# Substitutions in a nanobody against acidic phospholipase A2

The target was acidic phospholipase A2 from Notechis scutatus scutatus.

Target sequence: NVAQFDNMIECANYGSRPSWHYMEYGCYCGKEGSGTPVDELDRCCKAHDDCYTEAEKRRCHPKFSAYSWKCGSDGPTCDPETGCKRTVCDCDATAAKCFAKAPFNQANWNIDTETHCQ

Starting nanobody, numbered sequentially along the chain: DVQLVESGGGLVQPGGSLRLSCAASGFISRLEAMSWFRQAPGKEREFIGAIFWDDGSTYYAVSEKGRFTISRDNSKNTLYLQMNSLRPEDTAVYYCAALPKKSTRAGYGSAFYWGQGTLVTVSS

Modelled complex:
């Protein structure tokens, strides 16, 4: 769920960047997006959005459903689960790791989506 | 642009009941869902349950099965949490949250509107 994803993001980056920095980034991060992703981080967000869309088609509730995960020394890992819990956990863990790898470009934070995301 | 105000928290004895309310105000253009979360000291914020605004269907965390009931006032943007058979481990700050339809793809806690929280203390 949303609280767990926030914690996964901070697990993956070892607390170096708070999760809310990813809320208003590029065309896809923290919002229903459109257009061409502006950079590598924005592509991570688009992939996460698509992952949630597929989970919702299977009647999962990604923003509310709790899953089981651990913060290890190598980042977040999903515990052995099946169905919606594992599906959503995999979406979130993949995105959290993707965010930690991608450069954060301050110029792409809080951009004007009407002009840049067409 | 949306404000959520929780009320109804307080001190209650084990075995007791409380009803929490959450009044939504401001520009509520279109909600997908409203929900209750709670946070006990030193713990992660924990999902309790949600009500989907279009059809009134409910979804509960497995751990809260049978004791807590979420409902809404059809004539108002008001969410309720009825809590029965309260235990000391239910002591937490209880948060109301609203999910706007436009942010259904975002999984961040910041995509929700959050209330300030209301403290529930279950203690003899």
């Amino acid at each position: 769920n949303v609280a767990q994803f926030d914690n996964m993001i901070e697990c993956a980056n070892y607390g170096s960047r708070p999760s809310w920095h990813y809320m208003e980034y590029g065309c896809y991060c923290g919002k229903e997006g459109s257009g061409t992703p502006v950079d590598e981080l924005d592509r991570c967000c688009k992939a996460h959005d698509d992952c949630y869309t597929e989970a919702e088609k299977r009647r999962c509730h990604p923003k509310f459903s709790a899953y089981s995960w651990k913060c290890g020394s190598d980042g977040p890992t999903c515990d052995p689960e099946t169905g919606c819990k594992r599906t959503v956990c995999d979406c979130d863990a993949t995105a959290a790791k993707c965010f930690a790898k991608a450069p954060f470009n301050q110029a792409n934070w809080n951009i004007d989506t009407e002009t840049h995301c067409q | 642009d949306v404000q959520l105000v929780e009320s109804g928290g307080g001190l209650v004895q084990p075995g007791g009941s409380l009803r929490l309310s959450c009044a939504a105000s401001g520009f509520i253009s279109r909600l997908e869902a409203m929900s209750w979360f709670r946070q006990a000291p030193g713990k992660e914020r924990e999902f309790i349950g949600a009500i989907f605004w279009d059809d009134g269907s409910t979804y509960y965390a497995v751990s809260e099965k049978g004791r807590f009931t979420i409902s809404r006032d059809n004539s108002k943007n008001t969410l309720y949490l009825q809590m029965n058979s309260l235990r000391p481990e239910d002591t937490a700050v209880y948060y109301c949250a609203a999910l706007p339809k436009k942010s259904t793809r975002a999984g961040y806690g910041s995509a929700f509107y959050w209330g300030q929280g209301t403290l529930v203390t279950v203690s003899s």

All structures and binding outcomes here were computed, not measured.

## CDR3 at the target's first helix and nearby loops

The first candidate changed Leu99 to Ala and Gly109 to Ser, both in CDR3. Leu99 had rested against target Lys63 and Phe64, while the Gly109 backbone hydrogen-bonded to target Asp6. The variant was predicted to perform far better than the starting design and became the incumbent.

Ser109 kept the backbone bond, added a side-chain bond to target Asp6 and met target Val2. Ala99 only grazed target Lys63, which gained a salt bridge with binder Glu32. A hydroxyl suited to the carboxylate, or extra room around the lysine, may have helped, but neither substitution was tested alone.

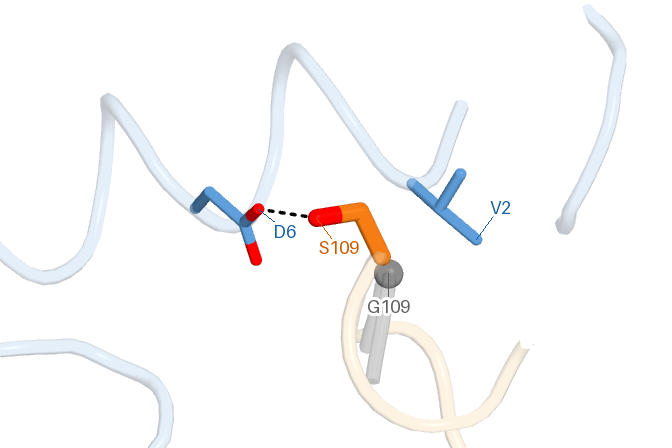
Gly109 to Ser beside target Val2 and Asp6, with the old side chain gray, the new one orange and target residues blue. Throughout, dashed lines are the polar contacts of just the one model drawn; the description keeps to bonds found in a majority of the models.

Next, Ala106 to Gln lengthened a CDR3 side chain that lay against target Gly30. The substitution was predicted to hurt binding severely and was dropped. No reliable pose emerged, so contacts could not explain why glutamine fared poorly in this version of the loop.

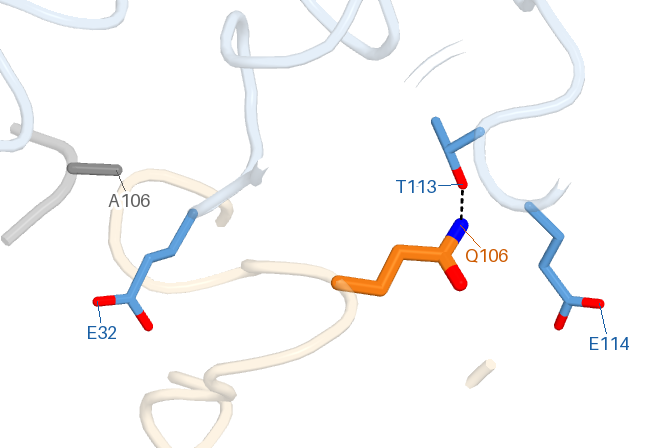
Ala106 to Gln, with the old binder overlaid on the new pose near target Glu32, Thr113 and Glu114.

Another candidate paired Ser103 to Asp with Ser109 to Tyr. In CDR3, Ser103 had brushed target Lys63, while Ser109 engaged target Val2 and Asp6. With this pair, the binder was expected to bind far less avidly, and the incumbent stayed. The complex could not be placed with confidence. Tyrosine may have been too large beside the helix, though the added negative charge could also have been responsible.

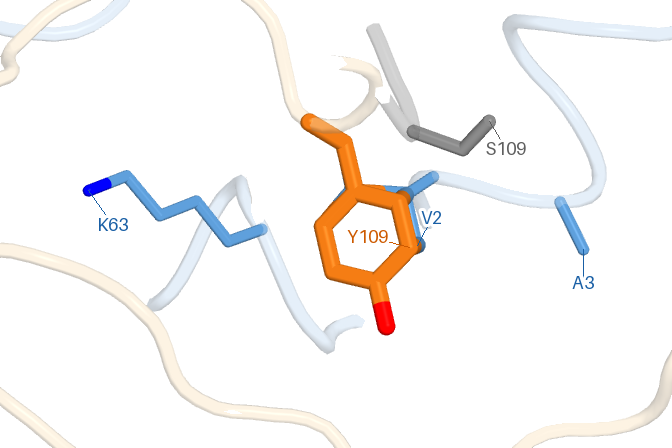
Ser109 to Tyr, with the old binder overlaid on the new pose near target Val2, Ala3 and Lys63.

Asp54 to Ser in CDR2 came with Ser103 to Gly, Thr104 to Ser and Arg105 to Ser in CDR3. Asp54 had no stable target contact, Ser103 brushed target Lys63, and the Thr104 backbone bonded to that lysine. Arg105 lay against target Glu32 and Asp49 and hydrogen-bonded to target Thr53. The modelled interaction benefited, and all four substitutions were carried forward.

Ser54 remained out of contact, Gly103 bonded backbone to backbone with target Glu32, Ser104 kept the bond to the lysine, and Ser105 hydrogen-bonded to target Asp49. Smaller residues plausibly let the loop settle closer, although this candidate could not separate their effects.

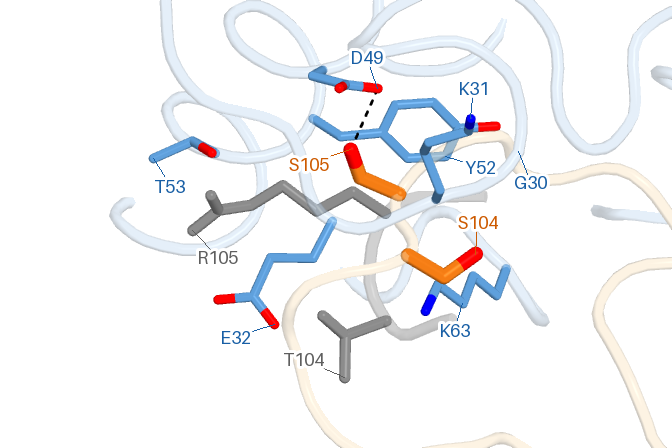
Arg105 to Ser and Thr104 to Ser among target residues including Glu32, Asp49, Thr53 and Lys63.

## The periphery and the middle of CDR3

Arg30 to Ser and Met34 to Glu altered CDR1 residues with no lasting target contact. In the predictions, this variant performed on par with the incumbent and was not kept. Neither new residue engaged the target, and although CDR3 gained hydrogen bonds to the backbone of target Lys31 and Glu32, binder Phe37 lost contact with target Val2.

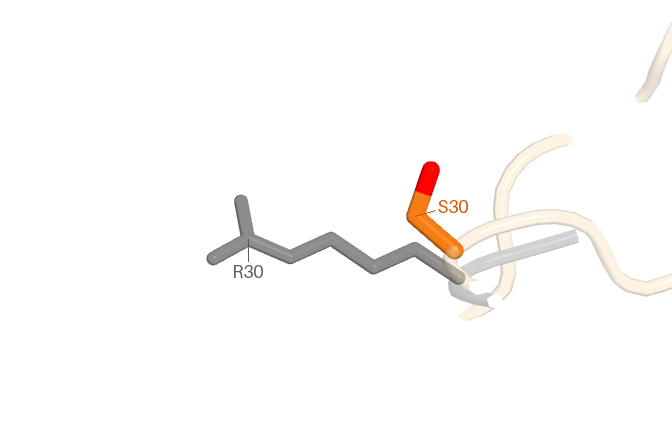
Arg30 to Ser in the paired candidate, with no target residue near enough to draw.

Arg30 to Ser was then evaluated alone at the same non-contacting position. It neither helped nor hurt computed binding and was set aside. Ser30 stayed clear of the target, and new hydrogen bonds in CDR3 brought no evident advantage.

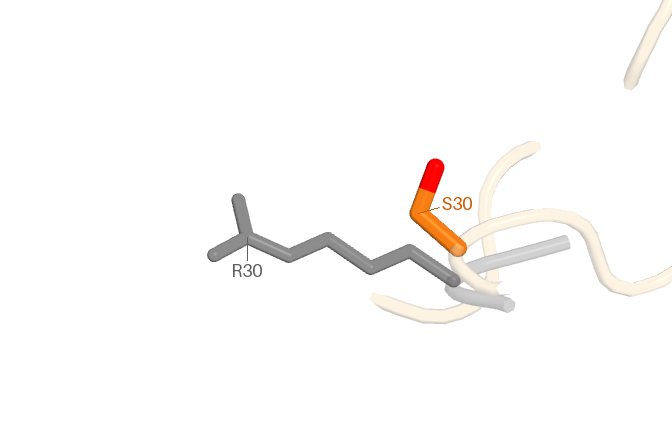
Arg30 to Ser alone, with no target residue near enough to draw.

Gly107 to Tyr placed a ring where CDR3 had skimmed target Asn1, Val2, Phe5 and Tyr52. The binder was expected to bind much less avidly, so glycine stayed. Tyr107 leaned on target Tyr52 and Lys63, but binder Tyr108 lost target Phe99, binder Phe37 lost target Val2, and binder Ser109 lost its backbone bond to target Asp6. The ring probably displaced its neighbours, at a cost that new bonds elsewhere did not repay.

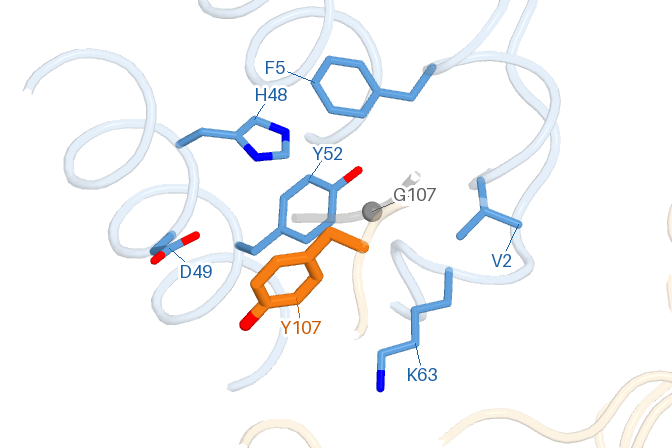
Gly107 to Tyr among target Val2, Phe5, His48, Asp49, Tyr52 and Lys63.

Trp53 to Leu replaced a CDR2 residue without a consistent target partner. The predicted interaction benefited slightly, making this candidate the incumbent. Leu53 had no consistent partner either, so the contacts left the small gain unexplained.

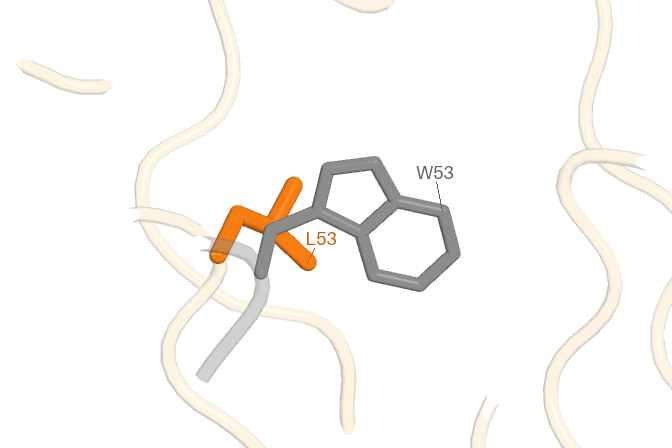
Trp53 to Leu, with no target residue near enough to draw.

## CDR3 around target Lys63 and Phe64

Ser104 to Ile enlarged a residue lightly touching target Tyr28, Lys31, Asp49 and Tyr52. The variant was predicted to perform worse than the incumbent and was discarded. Ile104 lay against target Lys63 instead, and binder Glu44 lost its hydrogen bond to target Asn7. A branched hydrocarbon may have suited these largely polar surroundings poorly.

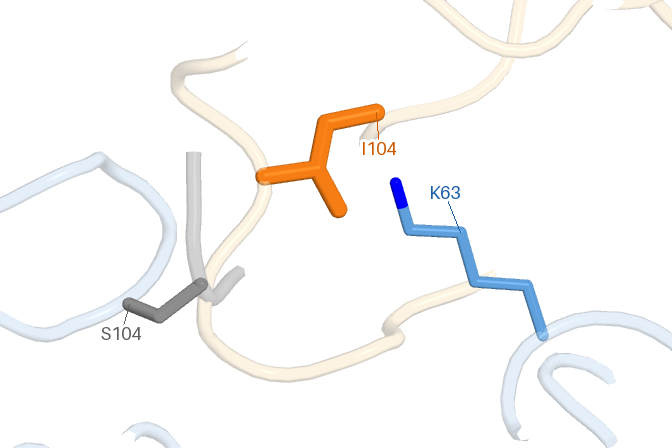
Ser104 to Ile, with the old binder overlaid on the new pose near target Lys63.

Phe112 to Met removed a CDR3 ring nestled against target Val2, Lys63 and Phe64. This hurt modelled binding, and phenylalanine was retained. Of those partners, Met112 kept only the valine, suggesting that a flexible chain could not bridge the target's helix and loop as the broad ring had.

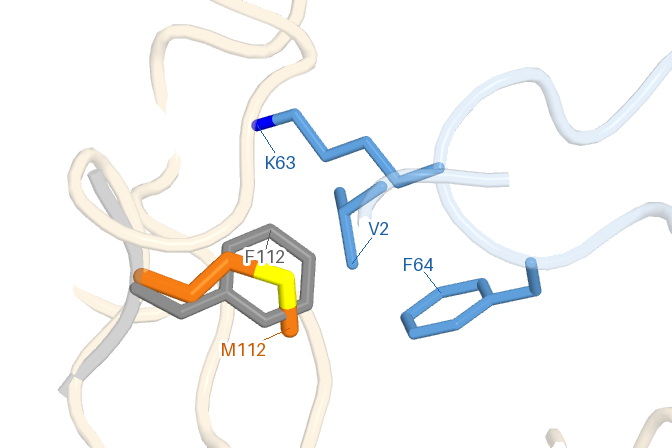
Phe112 to Met beside target Val2, Lys63 and Phe64.

The next candidate combined Ile28 to Thr, Ala99 to Leu, Gly103 to Lys and Ser105 to Arg. Ile28, in CDR1, had no stable target contact. Ala99 grazed target Phe64, Gly103 grazed target Lys31 and Glu32, and Ser105 bonded to the backbone of target Lys31. This binder was expected to bind less avidly and was not adopted.

Thr28 stayed out of contact, Leu99 met target Lys63, Lys103 formed a salt bridge with target Glu24, and Arg105 recovered its original partners. However, the salt bridge from binder Glu32 to target Lys63 disappeared, as did contact between binder Ala33 and target Phe64. Crowding by Leu99 was one possible cause, but it was not isolated.

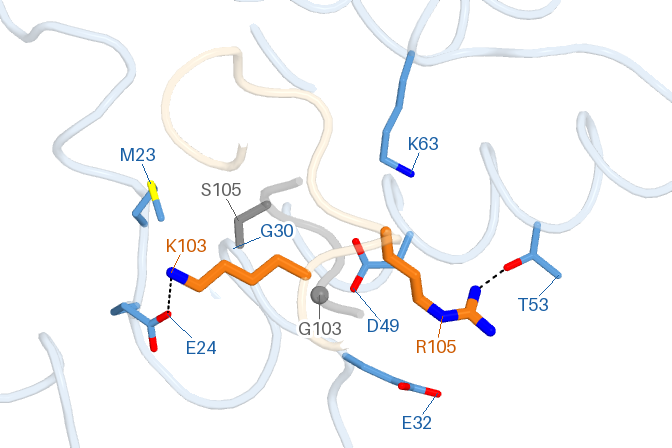
Ser105 to Arg and Gly103 to Lys, with the old binder overlaid on the new pose near target Met23, Glu24, Glu32, Asp49 and Thr53.

Ser104 to Asn was paired with Ala106 to Gln. Ser104 had lightly touched target Tyr28, Lys31, Asp49 and Tyr52, and Ala106 had just reached target Lys63. The computed interaction was essentially unaffected, leaving the incumbent in place.

The Asn104 backbone bonded to target Lys63. Gln106 lay against target Cys29 and His48 and hydrogen-bonded to target Asp49 and the backbones of target Tyr28, Gly30 and Cys45. Binder Glu32 and Glu44 lost their polar links to the target, perhaps cancelling those gains. Given its earlier result, glutamine's fit apparently depended on the surrounding sequence.

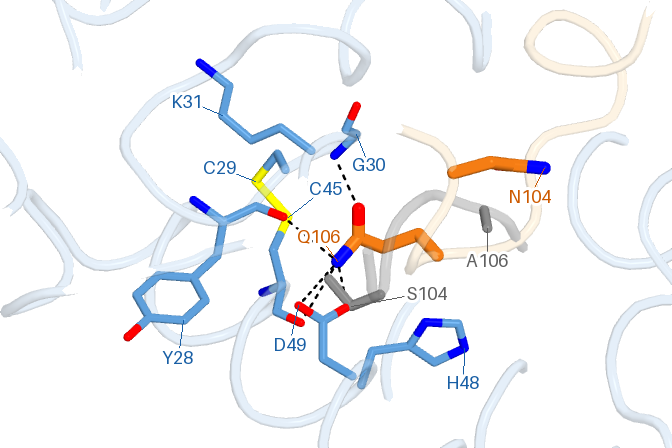
Ala106 to Gln and Ser104 to Asn among target residues including Tyr28, Gly30, Cys45, His48 and Asp49.

Ile28 to Thr and Ala99 to Leu returned, now with Pro100 to Arg and Lys102 to Gly. Ile28 had no regular partner, while Ala99, Pro100 and Lys102 skimmed target Phe64, Lys63 and Glu32, respectively. The variant was predicted to perform far worse than the incumbent and was rejected. It gave no dependable pose to interpret. Removing a rigid proline while adding a flexible glycine might have disordered CDR3.

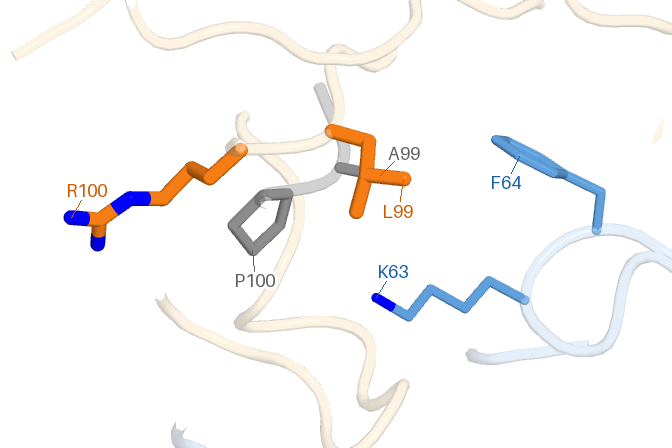
Ala99 to Leu and Pro100 to Arg beside target Lys63 and Phe64.

## CDR3 along target Met23 to Glu32

Ser105 to Arg, on its own, replaced the hydroxyl bonded to the backbone of target Lys31. It hurt predicted binding, so serine remained. Arg105 formed a salt bridge with target Glu32 and a hydrogen bond to target Thr53, yet a compact polar group seemingly fitted better than a long, charge-matched one.

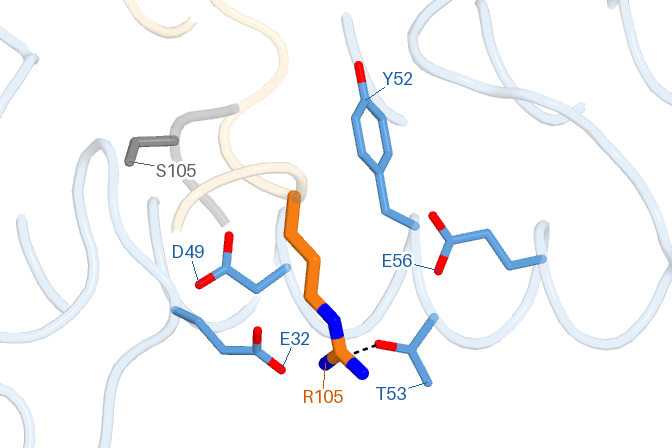
Ser105 to Arg, with the old binder overlaid on the new pose near target Glu32, Asp49, Tyr52, Thr53 and Glu56.

Ala106 to Val came with Ser110 to Gly. Ala106 had brushed target Lys63, and Ser110 had rested on target Met23. With both, the binder was expected to bind less avidly, and neither was kept. Val106 pressed against the lysine, but Gly110 scarcely reached the methionine, which binder Ala111 also lost. Reduced packing there may have outweighed new hydrogen bonds from binder Ser105, though valine's own effect remained unknown.

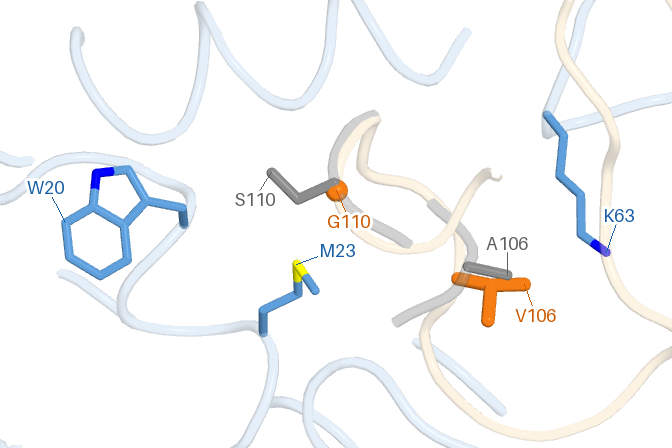
Ala106 to Val and Ser110 to Gly beside target Trp20, Met23 and Lys63.

Lys102 to Tyr changed a residue in marginal contact with target Glu32. The modelled interaction was about the same, and the incumbent stood. Tyr102 only skimmed target Gly30, Glu32 and Lys63. New hydrogen bonds from binder Gly103 and Ser104 may have balanced losses that included the salt bridge from binder Glu32.

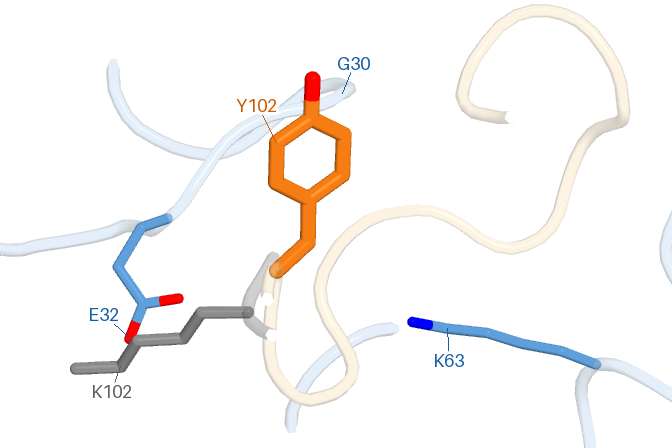
Lys102 to Tyr beside target Gly30, Glu32 and Lys63.

## The whole interface

The best design carried Trp53 to Leu, Asp54 to Ser, Leu99 to Ala, Ser103 to Gly, Thr104 to Ser, Arg105 to Ser and Gly109 to Ser. It was predicted to bind far better than the starting nanobody, with moderate confidence in its modelled interface.

Final sequence: DVQLVESGGGLVQPGGSLRLSCAASGFISRLEAMSWFRQAPGKEREFIGAIFLSDGSTYYAVSEKGRFTISRDNSKNTLYLQMNSLRPEDTAVYYCAAAPKKGSSAGYSSAFYWGQGTLVTVSS

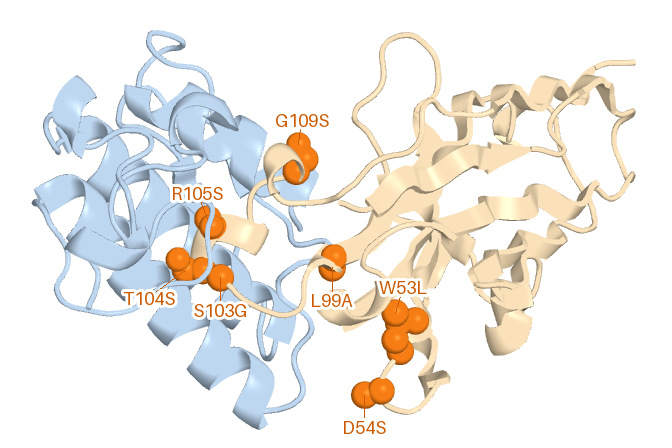
The final complex, with the target pale blue, the binder pale orange and side chains that differ from the start as orange spheres.

The predictions favored a binder built around aromatic contacts. Binder Tyr108 lay among target Phe5, Ile9, Tyr22, Met23, Gly30 and Phe99, while binder Phe37, Phe47, Phe52, Tyr59 and Phe112 surrounded target Phe64. Of these rings, only Phe112 was tested, and it was preferred to methionine. Binder Glu32 and Glu44 supplied polar links to target Lys63 and Asn7.

Around those rings, the predictions favored small CDR3 residues: glycine at 107, serine at 104 and 105 and, on evidence from combined substitutions, alanine at 99, glycine at 103 and serine at 109 and 110. They disfavored tyrosine at 107, isoleucine at 104 and arginine at 105, and generally did not reward new contacts made at the expense of existing ones.